The target was the damage-inducible protein DinB from the Bacteroidota/Chlorobiota group, possibly a single domain of it, with the sequence: MVLVLREAWDRSNQVTIKLLEEIPEHYLSVKPSYGGRSVGAQFSHINNVRVQWLNAIDPVRYTGLILLQKDDHTYKSKIAEALRISSDRTGDLIDQSIRTDMKVKGFKNGINSFLFYLVSHDSHHRGQVITTLKSAKLNLDNKFLFDLWNSY

The starting binder was an antibody Fv, numbered sequentially along each of its heavy and light chains: VH: QVHLVQSGAEVKKPGASVKVSCKASGYTFSRYIMHWVRQAPGQRLEWMGWILARADWTRYSQKFQDRVTITRDTSASTAYMELSSLRSEDTAVYYCALPFLTSSGTLISIWGQGTMVTVSS VL: DIVMTQSPDSLAVSLGERATINCKSSQNNLEYEIIKILVAWYQQKPGQPPKLLFYWDSTRSSGVPDRFSGSGSGTDFTLTISSLQAEDVAVYYCHQTYNDFWTFGGGTKVEIK

Modelled complex:
């Protein structure tokens, strides 16, 4: 299999979007019993970390990207659109890095390490979302959760 | 080329509303955030808000959020800014604008020509 | 809200001399430490919309003459015109653009002395 980095990244974001879309909108306000980020705030955090890094890497190219705010994280459509935008712009960085010998400004180990960081971060927070819902007895369908990995 | 063409000047009485249009061409209208900015005579530029046409998603500055409504018609590649409950201090030139990265990687700003709105009793 | 404060309000400079415009941000960062507060500079001539000069102290927009330069860090930013030309008579605005909100300074009118 010859898998381009852009395509691998796009599939990872697709998993995140599919999970978000499966969650009923009124569950976005659910928090862990111990406090912390609500379900919607977790997805917002995923987006905002992407935006922060893109801005730090190339502030001119990635200026003015949407940072999701507290009043956004109960709106599934806003979160999904922000995630699509930040994912597309991460893809632009991947495409640019191919032309710069896989280098990423300010990130010593290049595009591969940066992408593993973002994918790991996304997956970590997806796990916290699922755990938060389970703890609140608001489980998603088990077949859906198993099938989610077929996106890869 | 990327162009933003605004509707013509308007004269309004206090308490009325005004709706300014901004027709876009030369880029994928639905994909870019478009900003609205105004400038009263001799005064600073004031940001009013933005719209992302694809999602019909708007954000407004706190100053204007109770009086401004930004909308779009994606099939016409046109955004609209409506300001209600007009006062004399709303007399200003109103602009639509966006930052745009050219294919060469140069960042430019694209501004409409401006729409003068005069509010007089 | 971030406030951008420019000084001076107006500036008269002899042709060929240096013009210096200052801009100060009321805040360094909001929620996100890694996102830098960076200033764009705009030039506006009478009856025209603003024109972007450059985003940063070092990144110049296409077609902007070398006599225009920017510098700054933290909350303090400067636009310098090293040798004022007749076509540089305009109002200059600093502009915060690090996120999707736009904030402008009050403007500085530059004239030939």
């Amino acid at each position: 299999m010859v898998l381009v980095l852009r395509e691998a990244w796009d599939r990872s974001n697709q998993v995140t979007i599919k999970l978000l879309e499966e969650i009923p909108e009124h569950y976005l306000s659910v928090k862990p019993s111990y406090g912390g980020r609500s379900v919607g705030a977790q997805f917002s955090h995923i987006n905002n970390v992407r935006v922060q890094w893109l801005n730090a890497i190339d502030p001119v190219r990635y200026t003015g990207l949407i940072l999701l705010q507290k009043d956004d994280h109960t709106y599934k459509s806003k979160i999904a659109e922000a995630l699509r935008i930040s994912s597309d712009r991460t893809g632009d960085l991947i495409d640019q890095s191919i032309r710069t010998d896989m280098k990423v400004k300010g990130f010593k180990n290049g595009i591969n390490s940066f992408l593993f960081y973002l994918v790991s971060h996304d997956s970590h927070h997806r796990g916290q979302v699922i755990t938060t819902l389970k703890s609140a007895k608001l489980n998603l369908d088990n077949k859906f959760l198993f099938d989610l990995w077929n996106s890869y | 080329q990327v162009h933003l063409v605004q509707s013509g000047a308007e004269v309004k009485k206090p308490g009325a509303s005004v709706k300014v249009s901004c027709k876009a061409s030369g880029y994928t209208f639905s994909r870019y955030i478009m900003h609205w900015v105004r400038q009263a005579p001799g005064q600073r530029l004031e940001w009013m808000g933005w719209i992302l046409a694809r999602a019909d998603w708007t954000r407004y500055s706190q100053k204007f959020q109770d009086r401004v409504t930004i909308t779009r018609d994606t099939s016409a590649s046109t955004a609209y800014m409506e300001l209600s409950s007009l006062r004399s201090e709303d007399t200003a030139v109103y602009y639509c604008a966006l930052p745009f990265l050219t294919s060469s990687g140069t960042l430019i700003s694209i501004w409409g020509q401006g729409t003068m709105v005069t509010v007089s009793s | 809200d971030i406030v951008m404060t420019q000084s001076p309000d107006s500036l008269a400079v002899s042709l060929g001399e240096r013009a210096t415009i200052n801009c100060k941000s009321s805040q360094n960062n909001l929620e996100y430490e890694i996102i830098k507060i960076l200033v764009a500079w705009y030039q506006q001539k009478p009856g025209q919309p603003p024109k972007l000069l450059f985003y940063w102290d070092s990144t110049r927009s296409s077609g902007v003459p070398d006599r225009f330069s920017g510098s700054g860090s933290g909350t303090d930013f400067t636009l310098t015109i090293s040798s004022l030309q007749a076509e540089d008579v305009a109002v200059y605005y600093c502009h915060q653009t690090y996120n999707d909100f736009w904030t402008f300074g009050g403007g500085t009118k530059v004239e030939i002395k």

The site centred on a target loop running from P59 to Q69, flanked by helical residues including Q52, W53, A56, K78 and E81. Below, binder residues are labelled heavy or light, and unlabelled residues belong to the target. All structures and binding effects were computed, and none should be taken as an experimental finding.

The first mutant, heavy I to S at position 33, looked like a large step backward from the starting design in predicted binding. The isoleucine, in CDR-H1, had rested against I66 of the target loop, and with serine the complex could not be placed reliably. A small polar side chain probably left this hydrophobic residue poorly covered.

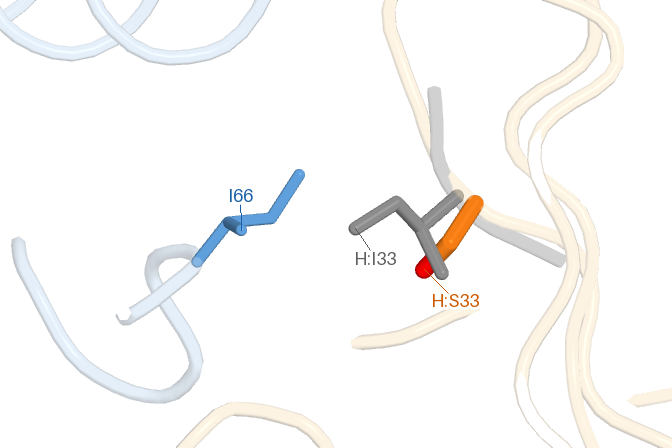
Heavy I to S at position 33, overlaid on the earlier pose beside I66, with the old side chain gray, the new one orange and target residues blue. Throughout, dashed lines are the polar contacts of just the one model drawn; the description keeps to bonds found in a majority of the models.

After light I to F at position 34, T to Q at position 97 and N to Y at position 99, predicted binding was stronger. In CDR-L3, light N99 had only grazed the target loop, whereas tyrosine lay against V51, Q52, N55 and L67. Light Q97 hydrogen-bonded to T63, as the threonine had through its backbone, and light F34 kept the contacts with Q52 and A56 but not W53. The broad aromatic contact was a plausible source of the gain, although no mutation was isolated. All three were carried forward.

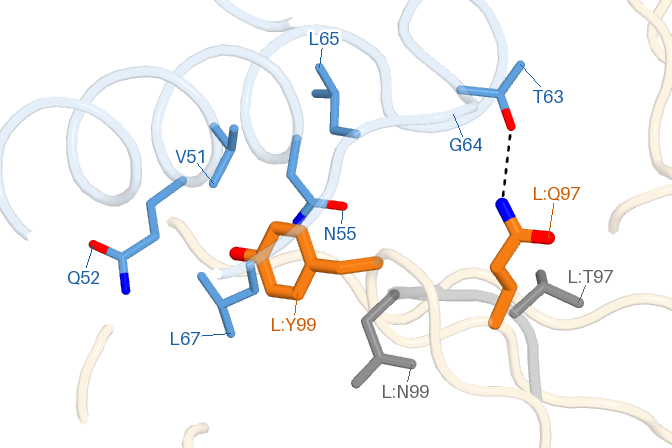
Light N to Y at position 99 and T to Q at position 97, with V51, Q52, N55, T63 and L67.

Relative to this new best design, light Y to F at position 32 strengthened the predicted association. The CDR-L1 tyrosine had by then no persistent contact, while phenylalanine settled against W53. Removing the hydroxyl may have let the ring sit more easily beside the indole. The mutation was retained.

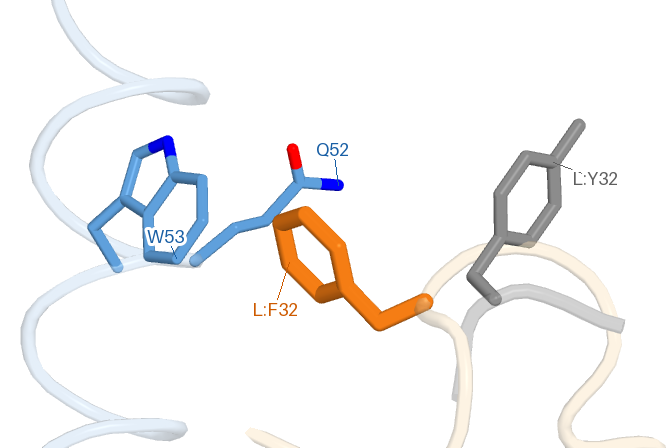
Light Y to F at position 32, with Q52 and W53.

Heavy R to I at position 59 was modelled with light Y to F at position 55, and the pair appeared to impair binding severely. No reliable pose emerged. Heavy R59, in CDR-H2, had formed a salt bridge with D72 and a hydrogen bond to the L67 backbone, neither of which an isoleucine side chain can supply. It was the likelier cause, since the framework residue light Y55 had no stable contact.

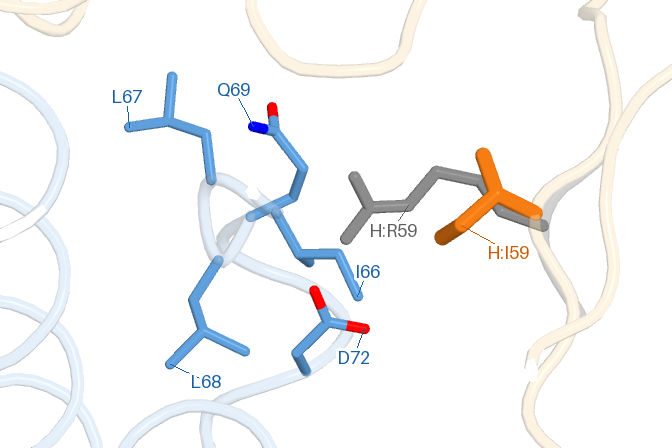
Heavy R to I at position 59, overlaid on the earlier pose near L67 and D72.

The mutant combining heavy R to M at position 54 and A to K at position 55 looked like a step backward in the predictions. Methionine gave up the arginine's salt bridge and scarcely reached E81. Lysine still lay against E81, as alanine had, but brought a positive charge close to R84. Either the lost attraction or the new repulsion could have contributed.

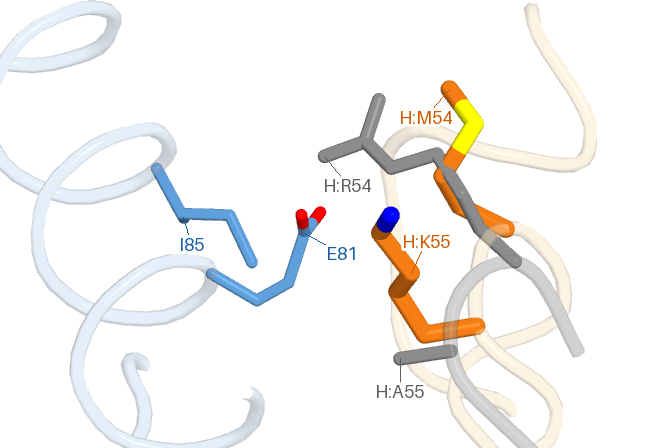
Heavy R to M at position 54 and A to K at position 55, with E81 and I85.

After heavy R to A at position 31, light Y to E at position 99 and light F to P at position 101, predicted binding was far weaker, and the pose was uncertain. Heavy R31 had made no lasting contact, but light Y99 had covered the patch around V51 and L67, and light F101 had lain against Q69. A charge on that uncharged patch, or a proline constraining CDR-L3, might each have been disruptive.

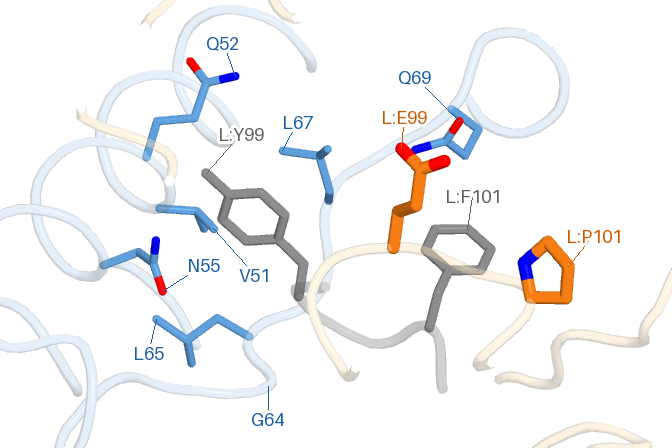
Light Y to E at position 99 and F to P at position 101, overlaid on the earlier pose near V51, Q52, N55, L67 and Q69.

Relative to the best design so far, light D to I at position 100 greatly weakened the predicted association. The aspartate had held CDR-L3 along the target loop, pairing backbone to backbone with L65, touching I66 and hydrogen-bonding to the L67 backbone. Isoleucine, branched and nonpolar, gave no dependable pose and presumably could not sustain this arrangement.

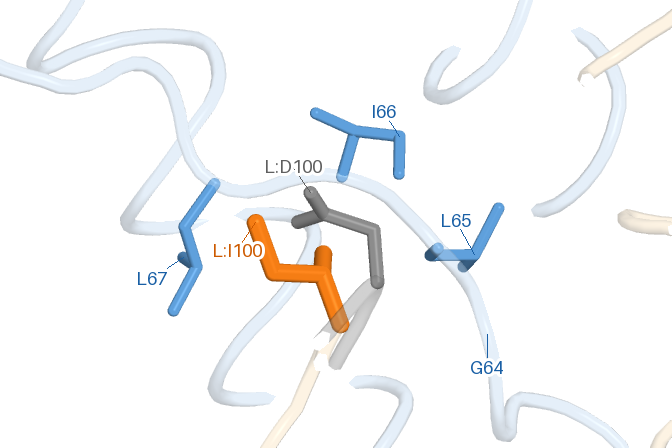
Light D to I at position 100, beside the target loop from G64 to L67.

Light F to Y at position 32 and D to G at position 100 were modelled together and appeared to impair binding greatly. Glycine only brushed L65, and the hydrogen bonds from both light D100 and heavy R59 to the L67 backbone disappeared. The restored tyrosine touched Q52 instead of W53. Because it reversed an earlier gain, glycine could not take all the blame.

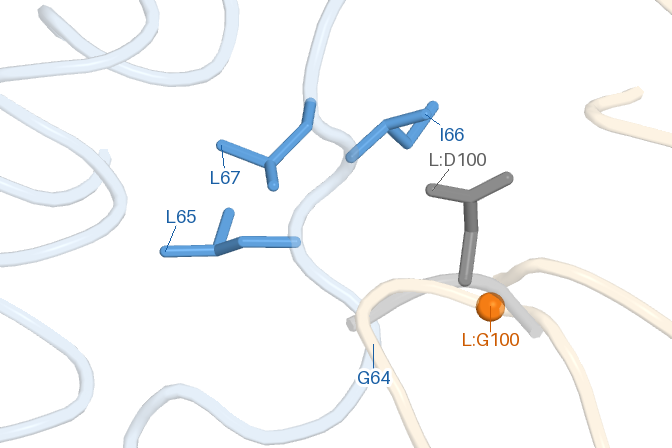
Light D to G at position 100, with G64, L65, I66 and L67.

The mutant with light E to P at position 33 looked essentially unchanged in predicted binding. Neither residue engaged the target consistently, and CDR-L1 seemed to tolerate proline here. It was not adopted.

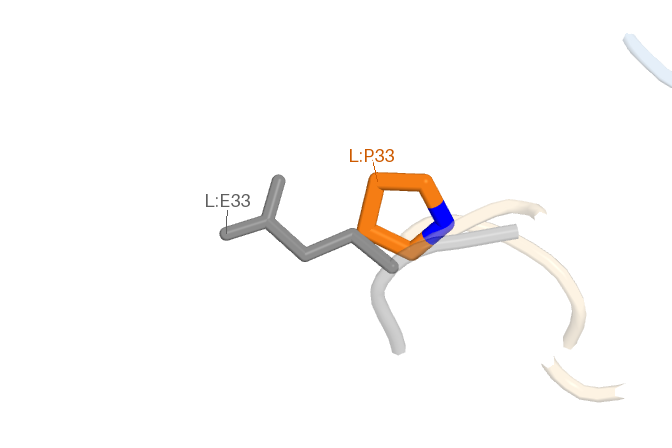
Light E to P at position 33, with no target residue near enough to be drawn.

After light D to E at position 100, predicted binding was far weaker. Glutamate preserved the charge and the hydrogen bond to the L67 backbone, but lost the pairing with L65 and the contact with I66. Taken with the isoleucine and glycine mutants, this suggested that the position required the short polar side chain of aspartate, and that one extra methylene group could displace the backbone.

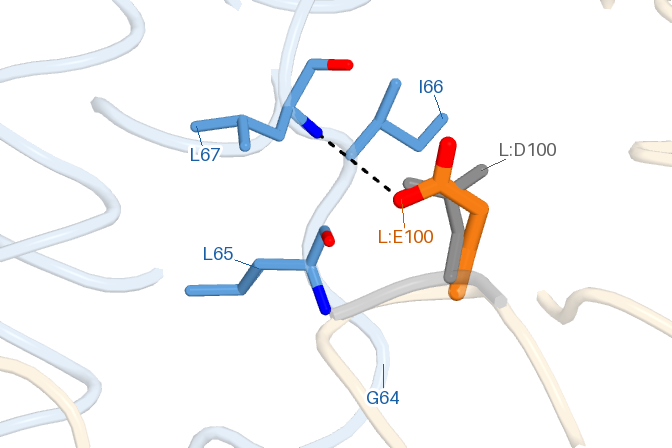
Light D to E at position 100, with G64, L65, I66 and L67.

Relative to the best design so far, heavy R to K at position 54 with S to A at position 109 scarcely altered the predicted association, and neither was kept. Position 109 made no steady contact with either side chain. Lysine lost the salt bridge to E81, which implied that this bridge was dispensable and that the earlier methionine mutant may have suffered more from its accompanying mutation.

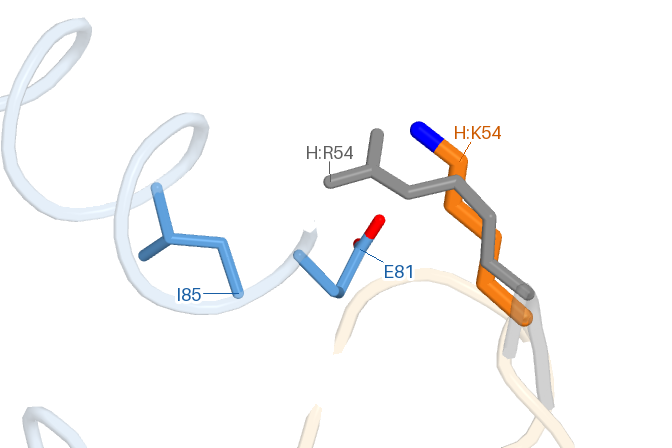
Heavy R to K at position 54, with E81 and I85.

Heavy G to D at position 105 was modelled with light I to Q at position 35, and together they appeared to enhance binding. In CDR-H3, aspartate formed a salt bridge with R61 where glycine had made no regular contact. Light I35 had only skimmed N55 and A56, whereas the more flexible, polar glutamine rested on A56. Both mutations entered the best design so far.

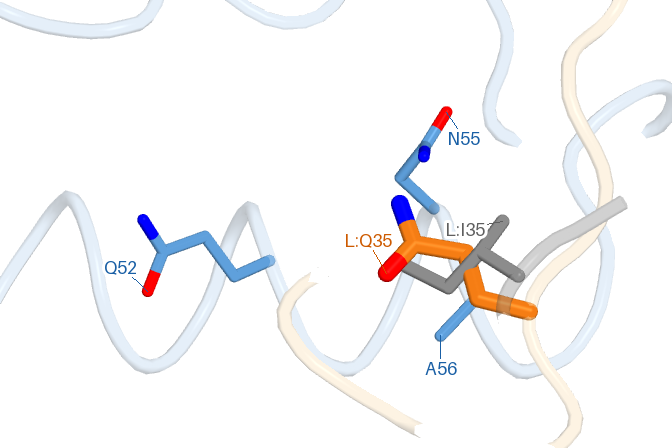
Light I to Q at position 35, with Q52, N55 and A56.

The mutant with light F to M at position 101 looked about level with that design in the predictions and was not retained. Methionine hardly reached Q69, which the phenyl ring had covered, but heavy R59 gained contact there and may have compensated.

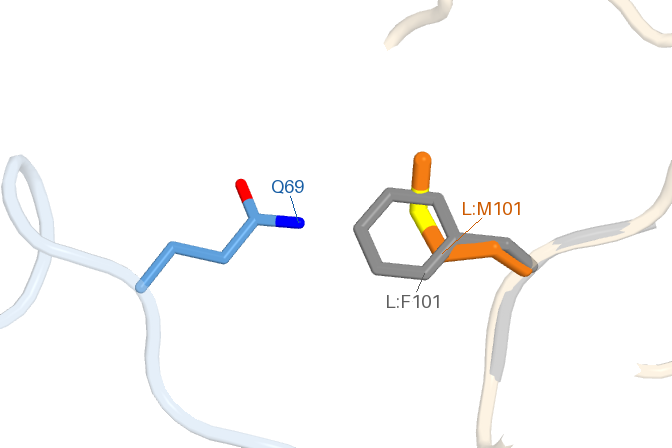
Light F to M at position 101, with Q69.

After heavy L to W at position 101, predicted binding was about the same. The leucine had lain against R61, while tryptophan met T63, which heavy L107 no longer touched. The larger ring seemed merely to redistribute contacts, and leucine stayed.

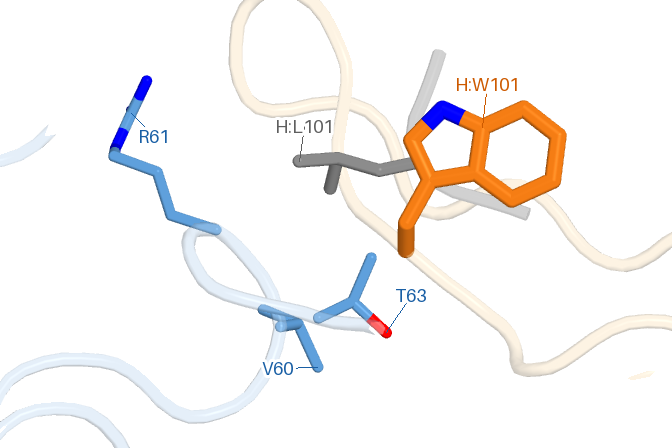
Heavy L to W at position 101, with V60, R61 and T63.

Relative to the best design so far, heavy W to I at position 57, light F to T at position 32 and light L to I at position 38 sharply weakened the predicted association. The tryptophan had spanned I66, L68, K78, E81 and A82, whereas isoleucine reached only S77, K78 and E81, and heavy R59 now lay near the like charge of K78. Threonine lost the phenylalanine's hold on Q52, W53 and A56, while light I38 still met P59. The loss of aromatic surface on both chains was the probable explanation.

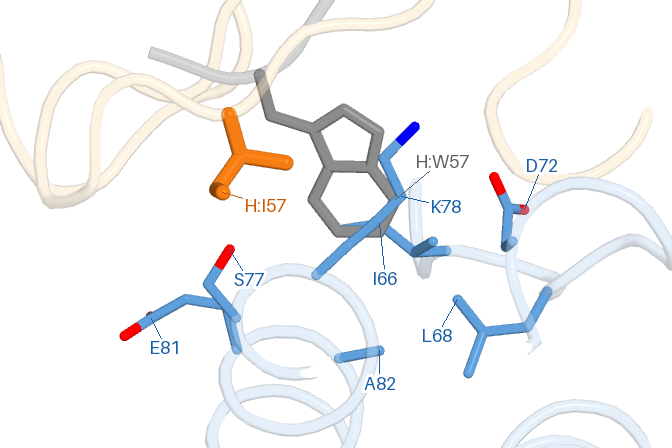
Heavy W to I at position 57, with I66, L68, S77, K78, E81 and A82.

Heavy W to L at position 50, heavy L to F at position 52 and light E to N at position 31 were modelled together and appeared to impair binding markedly. The smaller leucine no longer reached I66, and asparagine lost the glutamate's contact with Q52. Phenylalanine added I85 to the existing contact with E81, but heavy W57 drew away from L68, E81 and A82. The mutations may thus have disturbed the packing of CDR-H2 as a whole.

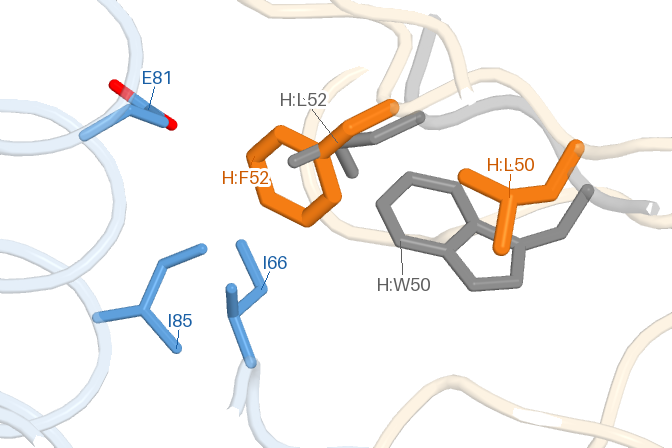
Heavy W to L at position 50 and L to F at position 52, with I66, E81 and I85.

The mutant with heavy D to S at position 105 looked roughly neutral in predicted binding, so aspartate remained. Serine made only glancing contact with R61. The salt bridge therefore seemed to add little, and the earlier gain may have owed more to light Q35, although that mutation was never examined alone.

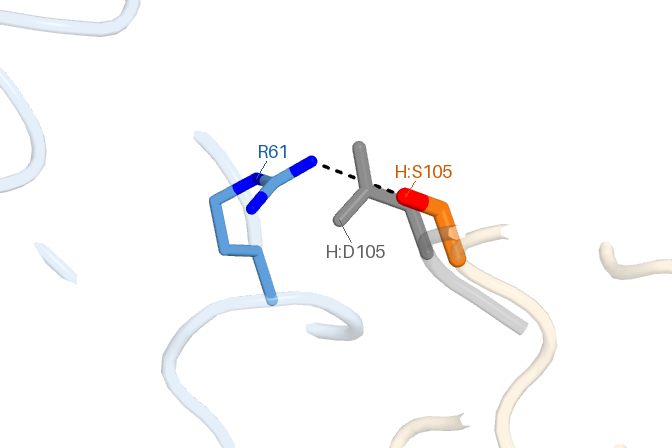
Heavy D to S at position 105, with R61.

The best design overall carried heavy D105 and light F32, F34, Q35, Q97 and Y99. It was predicted to bind far better than the starting design, with a confidently modelled interface, and its sequence was: VH: QVHLVQSGAEVKKPGASVKVSCKASGYTFSRYIMHWVRQAPGQRLEWMGWILARADWTRYSQKFQDRVTITRDTSASTAYMELSSLRSEDTAVYYCALPFLTSSDTLISIWGQGTMVTVSS VL: DIVMTQSPDSLAVSLGERATINCKSSQNNLEFEFQKILVAWYQQKPGQPPKLLFYWDSTRSSGVPDRFSGSGSGTDFTLTISSLQAEDVAVYYCHQQYYDFWTFGGGTKVEIK

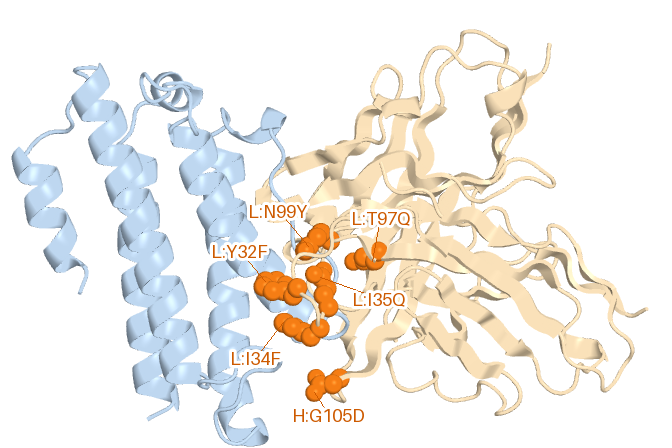
The final complex, with the target pale blue, the binder pale orange and side chains differing from the start as orange spheres.

In sum, the predictions favored a binder that held the target loop through both backbone hydrogen bonds and hydrophobic packing. The best single-mutation evidence supported aspartate at light 100 along L65 to L67, isoleucine at heavy 33 against I66, and phenylalanine over tyrosine at light 32 beside W53. Combined mutants also pointed to tryptophans at heavy 50 and 57 around I66, arginine at heavy 59 for D72 and the L67 backbone, tyrosine at light 99 across V51 and L67, and glutamine at light 35 on A56. The salt bridges to E81 and R61 appeared less important, and light 33, light 101 and heavy 101 each tolerated a substitution. The predictions argued against replacing light D100 even with glutamate, shrinking the hydrophobic side chains around I66 and W53, and, more tentatively, placing a negative charge at light 99 or a positive one near R84.